Substitutions in a nanobody against a Burkholderiales DUF5329 protein

The starting design is a 116-residue nanobody (VHH), modelled against a DUF5329 domain-containing protein from Burkholderiales. It sits across a target helix and the loops beside it. All structures here are computed, and every statement about binding rests on a prediction rather than a measurement.

Target sequence: MFRRNFLVSMTSLLALGAARAAPAAHEQTRIEKLIRFVETQKDMKFVRNGTEYTCADAGRFLRGKLEAMGREVTTAREFIERIASKSSMSGQPYQVKFADGRTMLASQFLHEELKRLDSGATS

Starting nanobody: QLQLVESGGGLVQAGGSLRLSCTASGSTGEMGWFRQGPGKEREFVAVIARGATTGYYVDSVKGRFTISRDNAKNTLYLQMNSLKSEDTAVYYCAAARPFYESHLYWGKGTRVTVSS

A model of the two together, with the target as the first chain:
């Protein structure tokens, strides 16, 4: 009786608070900017499980995956890590492929853009 | 609700071949195969995109298994060659709706037993 009403329940509630709220408005804006960044990369391909997709297809894919899994995402960093980094089916990392054939991890590509957004740099 | 029905499982000798099929009740994005061996967790085997001619495979089956699909028939295939006893498992078809990879629909599975 006594122990269930004590401050331990606040700590336990924080530990049990694995259920996530929707992202705050500023994080929603940052997530939208990241998706827009991907979907406007005209000459870049988004690579999933060895298949190349256009930037428009990648944008649709990221929005759809976010919609399906959005209750697990509250920040732009979590969006990159949980939605935009690897295949839910195979576990393989997503990649981006540039016009010159160079590739990089999609997670790195998006983290670099997020860092640019956070520095206040506008190009 | 997307429905997936597997067929083609059975008993086969080591070194033999078997072809699995999976028919989907509607349009799919990526489709794949998973398997669960005795006493093991379900593991990824192979996946193929709707428009792809080649799939992506777990290392242990590369060169022996071939995933393919016929989109007109909503059917996924797994050609399994050079079968080994460690390939013994229940094989599950999995599919996503287009652009909704994180929610997978599952078949009931088809049993493959590889005997020596």

Numbering is sequential along each chain and follows no antibody scheme. In the binder's CDR3 loop, Phe99 rests on target Arg60 and Phe61, Tyr100 hydrogen bonds to target Glu67, and Glu101 to target Ser87, Ser88 and Tyr94. Binder Phe34, Phe44, Val47 and Tyr56 cover the target loops around Asn49 and Met89. Each step modifies the working design, meaning the best one so far.

Step 1 combines Tyr56Thr, Tyr100Lys and Glu101Asp. Against the target, this variant is predicted to perform worse than the starting design. Thr56 loses the hydrogen bond to target Gln92, and Lys100 the one to target Glu67. Asp101 gains a salt bridge with target Lys65 but gives up the bonds to Ser87 and Ser88. The losses plausibly outweigh the gain, though no single substitution can be blamed. None is kept.

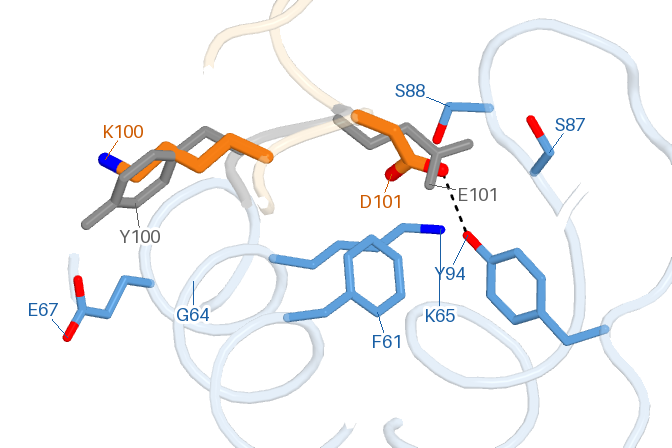
Glu101Asp and Tyr100Lys near target Phe61, Lys65, Glu67 and Ser87, with old side chains in gray, new ones in orange and target residues in blue. Each close-up shows one of several predicted models, with close polar atoms joined by dashes; some don't hold up in repeat predictions, and the text doesn't count them.

Step 2 combines Gly29Tyr, Pro98Gly and Tyr100Ser, and the variant behaves as an improved binder in the model. Ser100 trades the tyrosine's bond to target Glu67 for one to the backbone of Phe61, and nestles against Gly64 and Lys65. A glycine leaves a helix surface exposed, which may suit a small polar partner. Tyr29 grazes target Arg48 and Tyr53, while Gly98 makes no lasting contact. Binder Phe99 gains a backbone hydrogen bond to target Arg48 and contact with Tyr53, although binder Tyr56 loses its bond to target Gln92. The credit belongs to the set, and all three substitutions enter the working design.

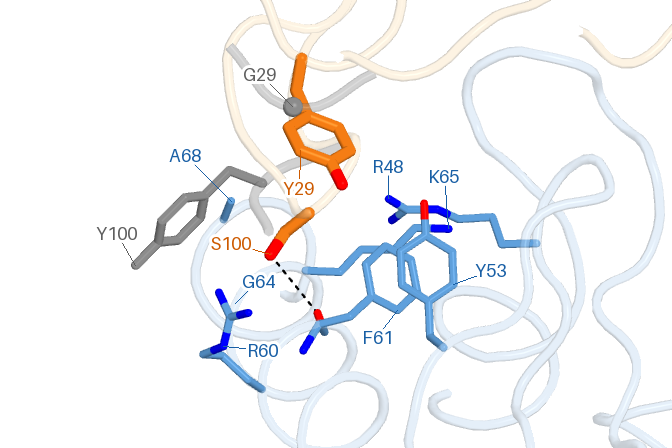
Tyr100Ser and Gly29Tyr with target Arg48, Tyr53, Phe61, Gly64 and Lys65.

Step 3 pairs Tyr29Phe with Phe99Gly, and predicted engagement with the target fades sharply. The Phe99 ring lies against target Tyr53, Asp57, Arg60 and Phe61, whereas glycine only brushes Phe61. Neighbouring binder Ser100 also loses its hydrogen bond. Phe29 sits more snugly on target Arg48 and Tyr53, so the missing ring at 99 is the likelier cause. Both substitutions are dropped.

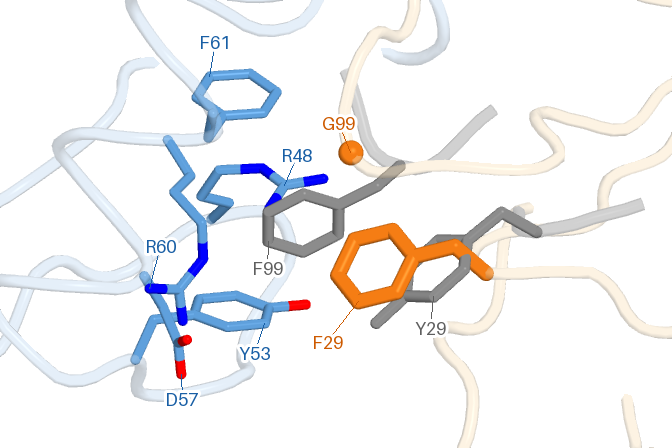
Phe99Gly and Tyr29Phe with target Arg48, Tyr53, Asp57, Arg60 and Phe61.

Step 4 introduces Ala49Ser, and the modelled interaction persists essentially unaltered. Alanine skims target Tyr53, and serine skims both Thr51 and Tyr53. The added hydroxyl finds no hydrogen bond on the target, which may be why it matters so little. Alanine stays.

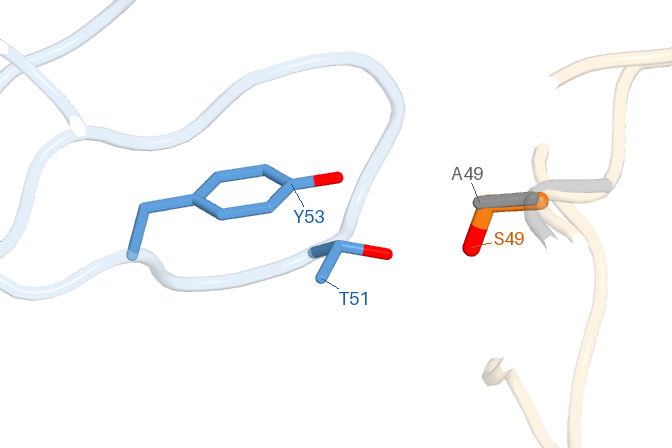
Ala49Ser beside target Thr51 and Tyr53.

Step 5 brings Val47Leu, Tyr56Pro and Phe99Ser, a variant predicted to perform far worse than the working design. Leu47 keeps valine's contacts with target Asn49 and Met89, and Pro56 still meets target Asn49 and Gln92. Ser99, however, retains only glancing contact with target Arg48 and Phe61, and binder Ser100 loses much of its hold on the helix. Removing the ring again looks costly, though proline could also strain the binder's backbone. The set is discarded.

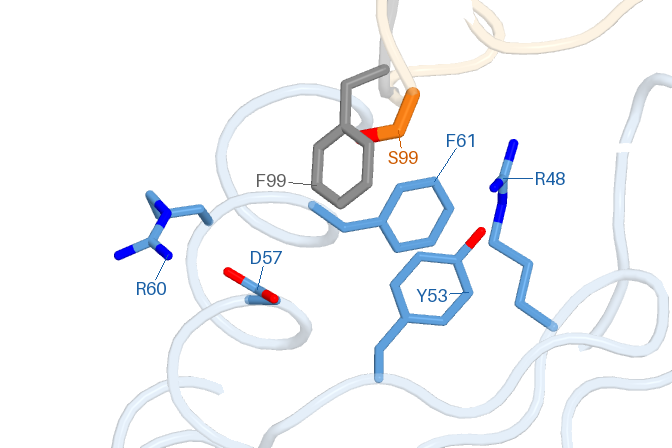
Phe99Ser with target Arg48, Tyr53, Asp57, Arg60 and Phe61.

Step 6 is Tyr56His, which behaves in the prediction as a binder equivalent to the working design. The smaller ring still lies on target Asn49 and Gly50 but no longer on Gln92, suggesting that this contact is dispensable. Tyrosine remains.

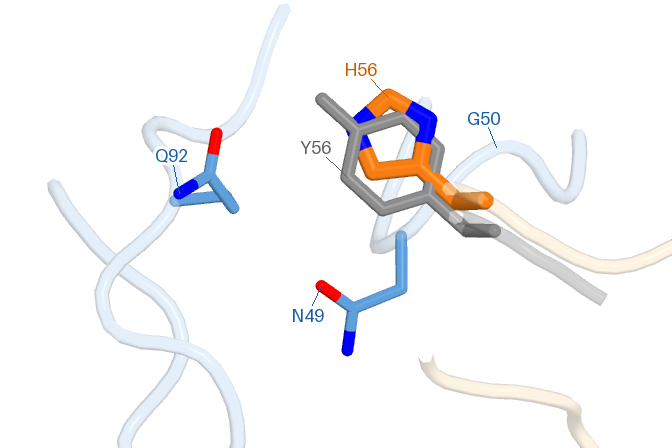
Tyr56His with target Asn49, Gly50 and Gln92.

Step 7 makes Leu104His, and engagement is expected to remain steady. Both side chains rest against target Ser88 and Met89, so this spot appears to accept a more polar residue of similar bulk. The working design keeps leucine.

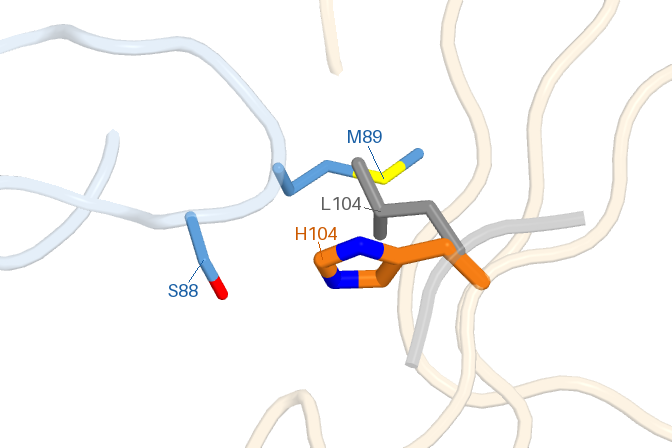
Leu104His beside target Ser88 and Met89.

In step 8, once Tyr29Phe, Tyr56Arg and Ala96Lys are introduced, the computed interaction stays about the same. Phe29 settles onto target Arg48 and Tyr53, Arg56 hydrogen bonds to target Gln92, and Lys96 to target Ser88. Binder Glu101 loses contact with target Arg48. New hydrogen bonds at a surface often just replace bonds to water, which could explain the lack of gain. None is carried forward.

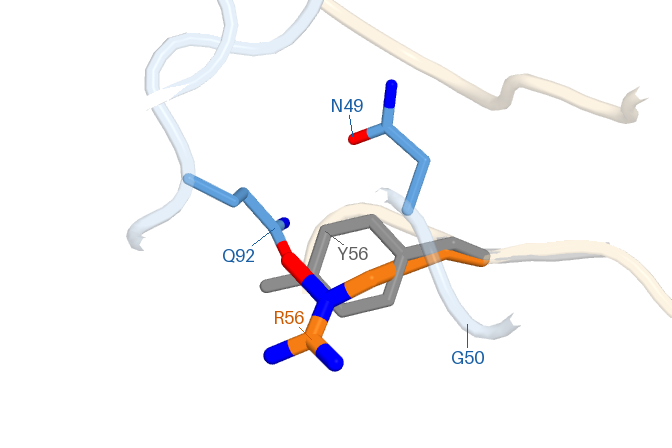
Tyr56Arg with target Asn49, Gly50 and Gln92, the old binder laid onto the new pose.

Step 9 pairs Ala96Ile with Phe99Ile, and the variant is predicted to perform worse than the working design. Ile96 makes fuller contact with target Met89 than alanine does, and Ile99 keeps all of phenylalanine's partners. Yet binder Ser100 loses its hydrogen bond to target Phe61, and binder Glu101 its contact with that residue. A branched side chain may seat the loop less well than a flat ring, although the two substitutions are not separated here. Neither is kept.

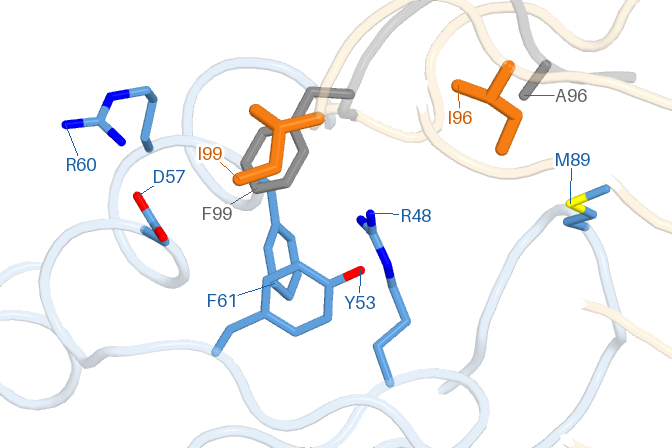
Phe99Ile and Ala96Ile with target Tyr53, Arg60, Phe61 and Met89.

Step 10 is Ala94Tyr, which behaves as a compromised binder in the model. The tyrosine presses on target Met89, which alanine hardly reaches, but binder Val47 loses its own contact there. The hydrogen bonds from binder Glu30 to target Asn49 and from binder Phe99 to target Arg48 also disappear. Despite a few new contacts elsewhere, the extra bulk seems to disturb the fit, and alanine stays.

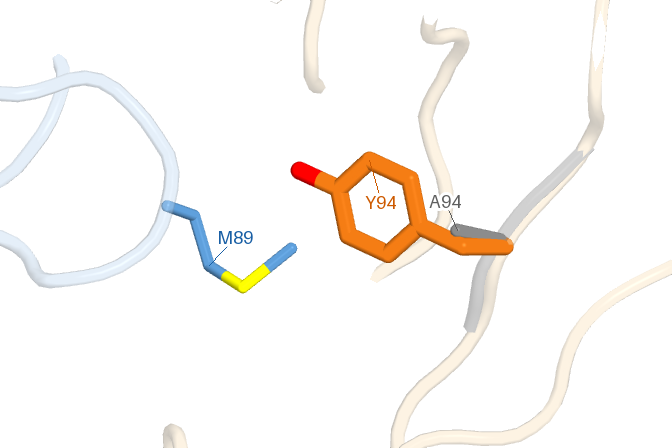
Ala94Tyr beside target Met89, the old binder laid onto the new pose.

Step 11 pairs Ser102Pro with His103Tyr, and predicted engagement intensifies. Where serine only grazes target Ala68 and Met69, proline sits firmly against both. Its nonpolar ring suits that hydrophobic patch and may also stiffen the loop. Position 103 has no stable target contact before or after, so proline is the more obvious contributor, though it is not tested alone. Both join the working design.

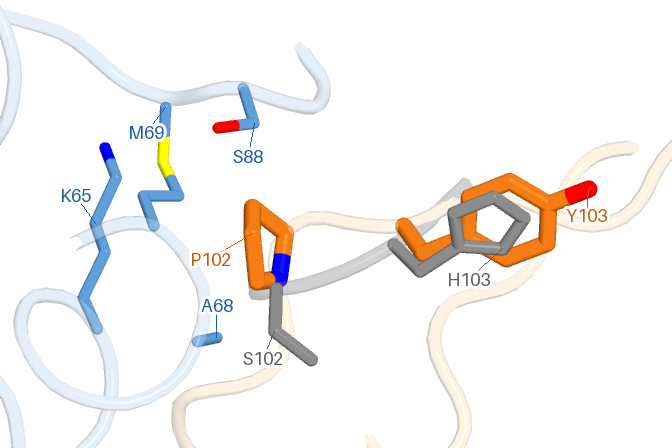
Ser102Pro and His103Tyr with target Lys65, Ala68, Met69 and Ser88.

Step 12 introduces Ala94Met and Ser100Asp, and the modelled interaction weakens greatly. Asp100 loses serine's hydrogen bond to the backbone of target Phe61 and keeps only a light touch on the helix. A carboxylate cannot donate a hydrogen bond as a hydroxyl does, and it is costly to bury. Met94 adds bulk against target Met89, which may hurt too. Binder Tyr29 loses a bond to target Tyr53, and binder Phe99 its contact with target Arg60. The pair is dropped.

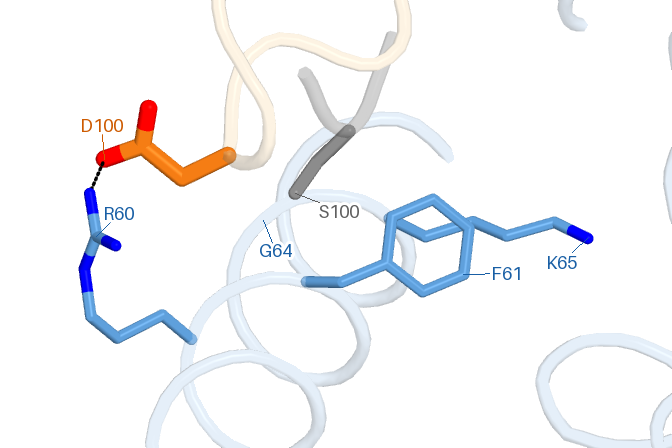
Ser100Asp with target Arg60, Phe61, Gly64 and Lys65.

Step 13 makes Glu101Asp alone, and the variant is predicted to perform better than the working design. Neither side chain holds a target contact at this stage, and binder Phe99 loses its contact with target Asp57, so the contacts do not explain the gain. Asp101 is kept. The same substitution belongs to the losing set in step 1, a reminder that a group's result need not apply to each member or in another background.

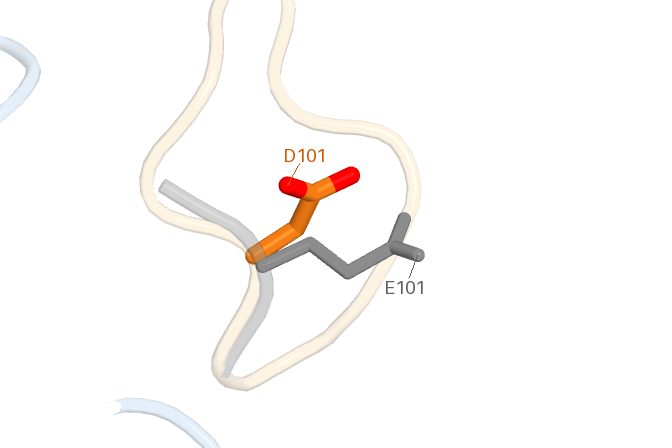
Glu101Asp, with no target residue close enough to be drawn.

Step 14 is Gly32Ser, modelled as a binder on par with the working design. Serine turns a faint contact with target Met89 into a fuller one, but several binder residues already cover that methionine, so another may add little. Glycine remains.

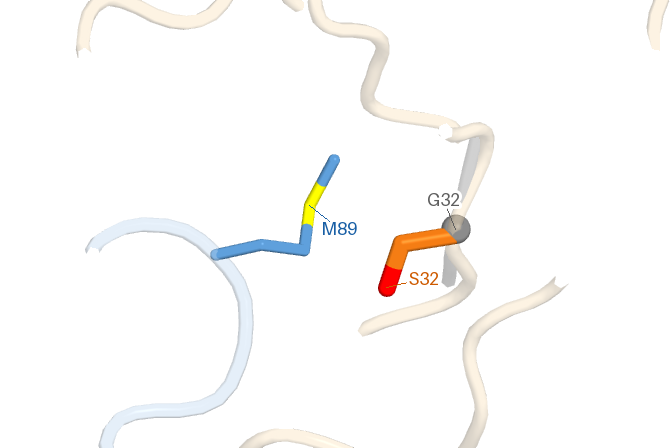
Gly32Ser beside target Met89.

Step 15 makes Phe99Tyr, and engagement is expected to fade sharply. Tyrosine keeps the backbone bond to target Arg48 and the contacts with Tyr53, Arg60 and Phe61, and even adds a hydrogen bond to the backbone of target Asp57. These contacts do not account for the drop. One possibility is that burying the hydroxyl costs more than its bond returns. Phenylalanine stays.

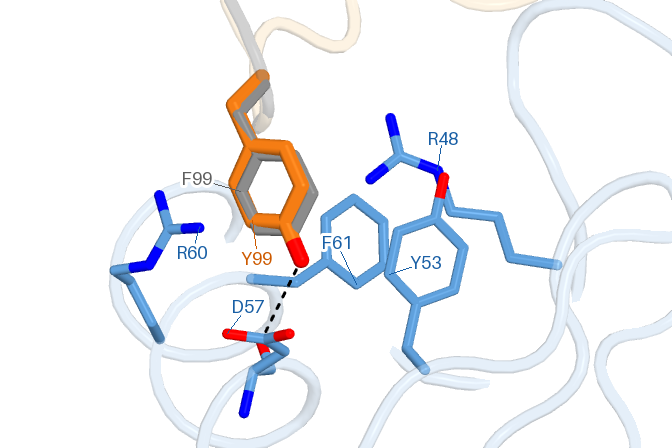
Phe99Tyr with target Arg48, Tyr53, Asp57, Arg60 and Phe61.

In step 16, once Ser100Gly is introduced, the computed interaction weakens greatly. Without the hydroxyl, the bond to the backbone of target Phe61 is gone, and contact with Phe61, Gly64 and Lys65 becomes marginal. Binder Phe99 also loses its backbone bond to target Arg48, suggesting that the two binder residues position each other. Serine is retained.

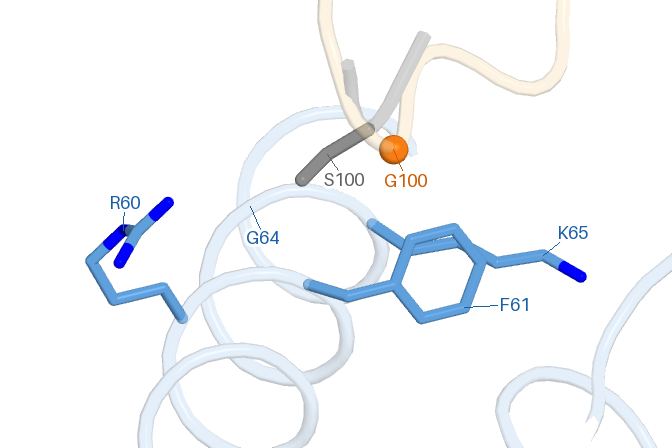
Ser100Gly with target Arg60, Phe61, Gly64 and Lys65.

Step 17 combines Phe99Arg, Tyr103Phe and Leu104His, a variant predicted to perform far worse than the working design. Arg99 forms a salt bridge with target Asp57 but abandons Tyr53, Arg60 and Phe61. The binder shifts on the target, its residues 103 and 104 fall out of contact, and its Ser100 lets go of target Phe61. Since Leu104His alone is neutral in step 7, arginine is the main suspect. None is kept.

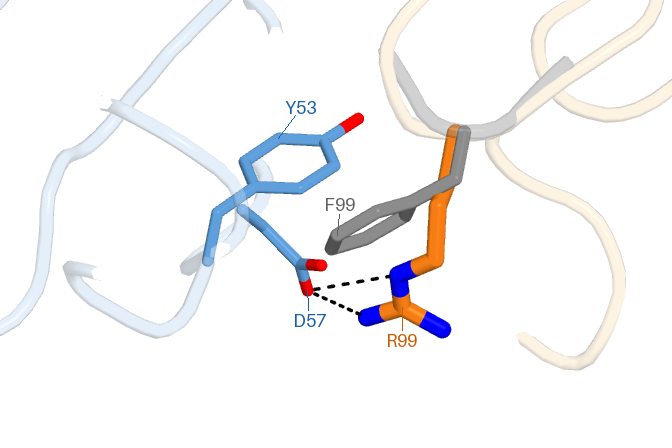
Phe99Arg with target Tyr53 and Asp57, the old binder laid onto the new pose.

Step 18 is Ser100Tyr, restoring the starting residue, and the variant behaves as a severely compromised binder in the model. Tyrosine still lies against target Phe61, Gly64 and Lys65 but lacks the hydrogen bond to the backbone. This supports the idea that a short side chain places its hydroxyl where a long one cannot. Serine stays.

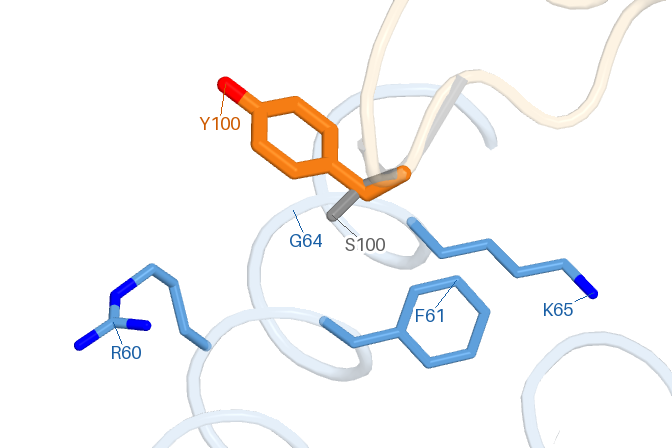
Ser100Tyr with target Arg60, Phe61, Gly64 and Lys65.

The best design overall is the one from step 13, carrying Gly29Tyr, Pro98Gly, Tyr100Ser, Glu101Asp, Ser102Pro and His103Tyr. It is predicted to bind far better than the start, and its interface is modelled with confidence.

Final nanobody: QLQLVESGGGLVQAGGSLRLSCTASGSTYEMGWFRQGPGKEREFVAVIARGATTGYYVDSVKGRFTISRDNAKNTLYLQMNSLKSEDTAVYYCAAARGFSDPYLYWGKGTRVTVSS

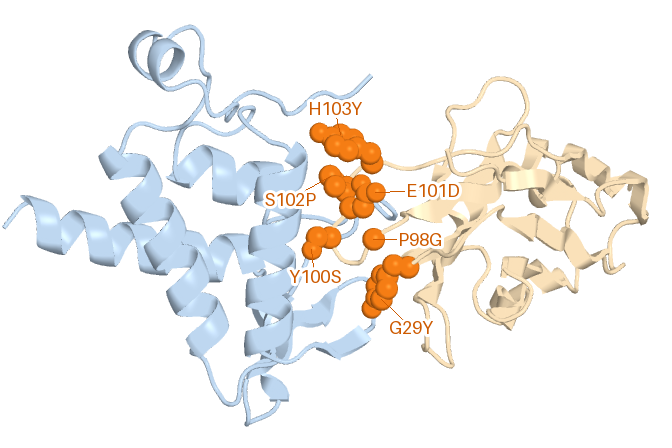
The whole final complex, with the target in pale blue, the binder in pale orange and the side chains that differ from the start as orange spheres.

For this target, the predictions favor a closely fitted CDR3. They want phenylalanine at binder position 99, with its ring on target Tyr53, Arg60 and Phe61 and its backbone bonded to Arg48. At 100 they want serine, small and able to bond to the backbone of target Phe61. They also favor proline at 102 against target Ala68 and Met69, tested together with Tyr103, and aspartate at 101 for reasons the contacts leave open.

Around that core, binder Tyr29 and Glu30 make polar contacts with target Tyr53, Arg48 and Asn49, while the hydrophobic binder residues Phe34, Phe44, Val47 and Leu104 cover target Met89 and Ser90. Binder positions 32, 49, 56 and 104 tolerate modest changes without predicted benefit. The predictions argue against replacing Phe99, even with tyrosine, against glycine, aspartate or tyrosine at 100, and against bulk at binder position 94. In these models, an extra hydrogen bond or salt bridge does not make up for disturbing the fit of Phe99 and Ser100.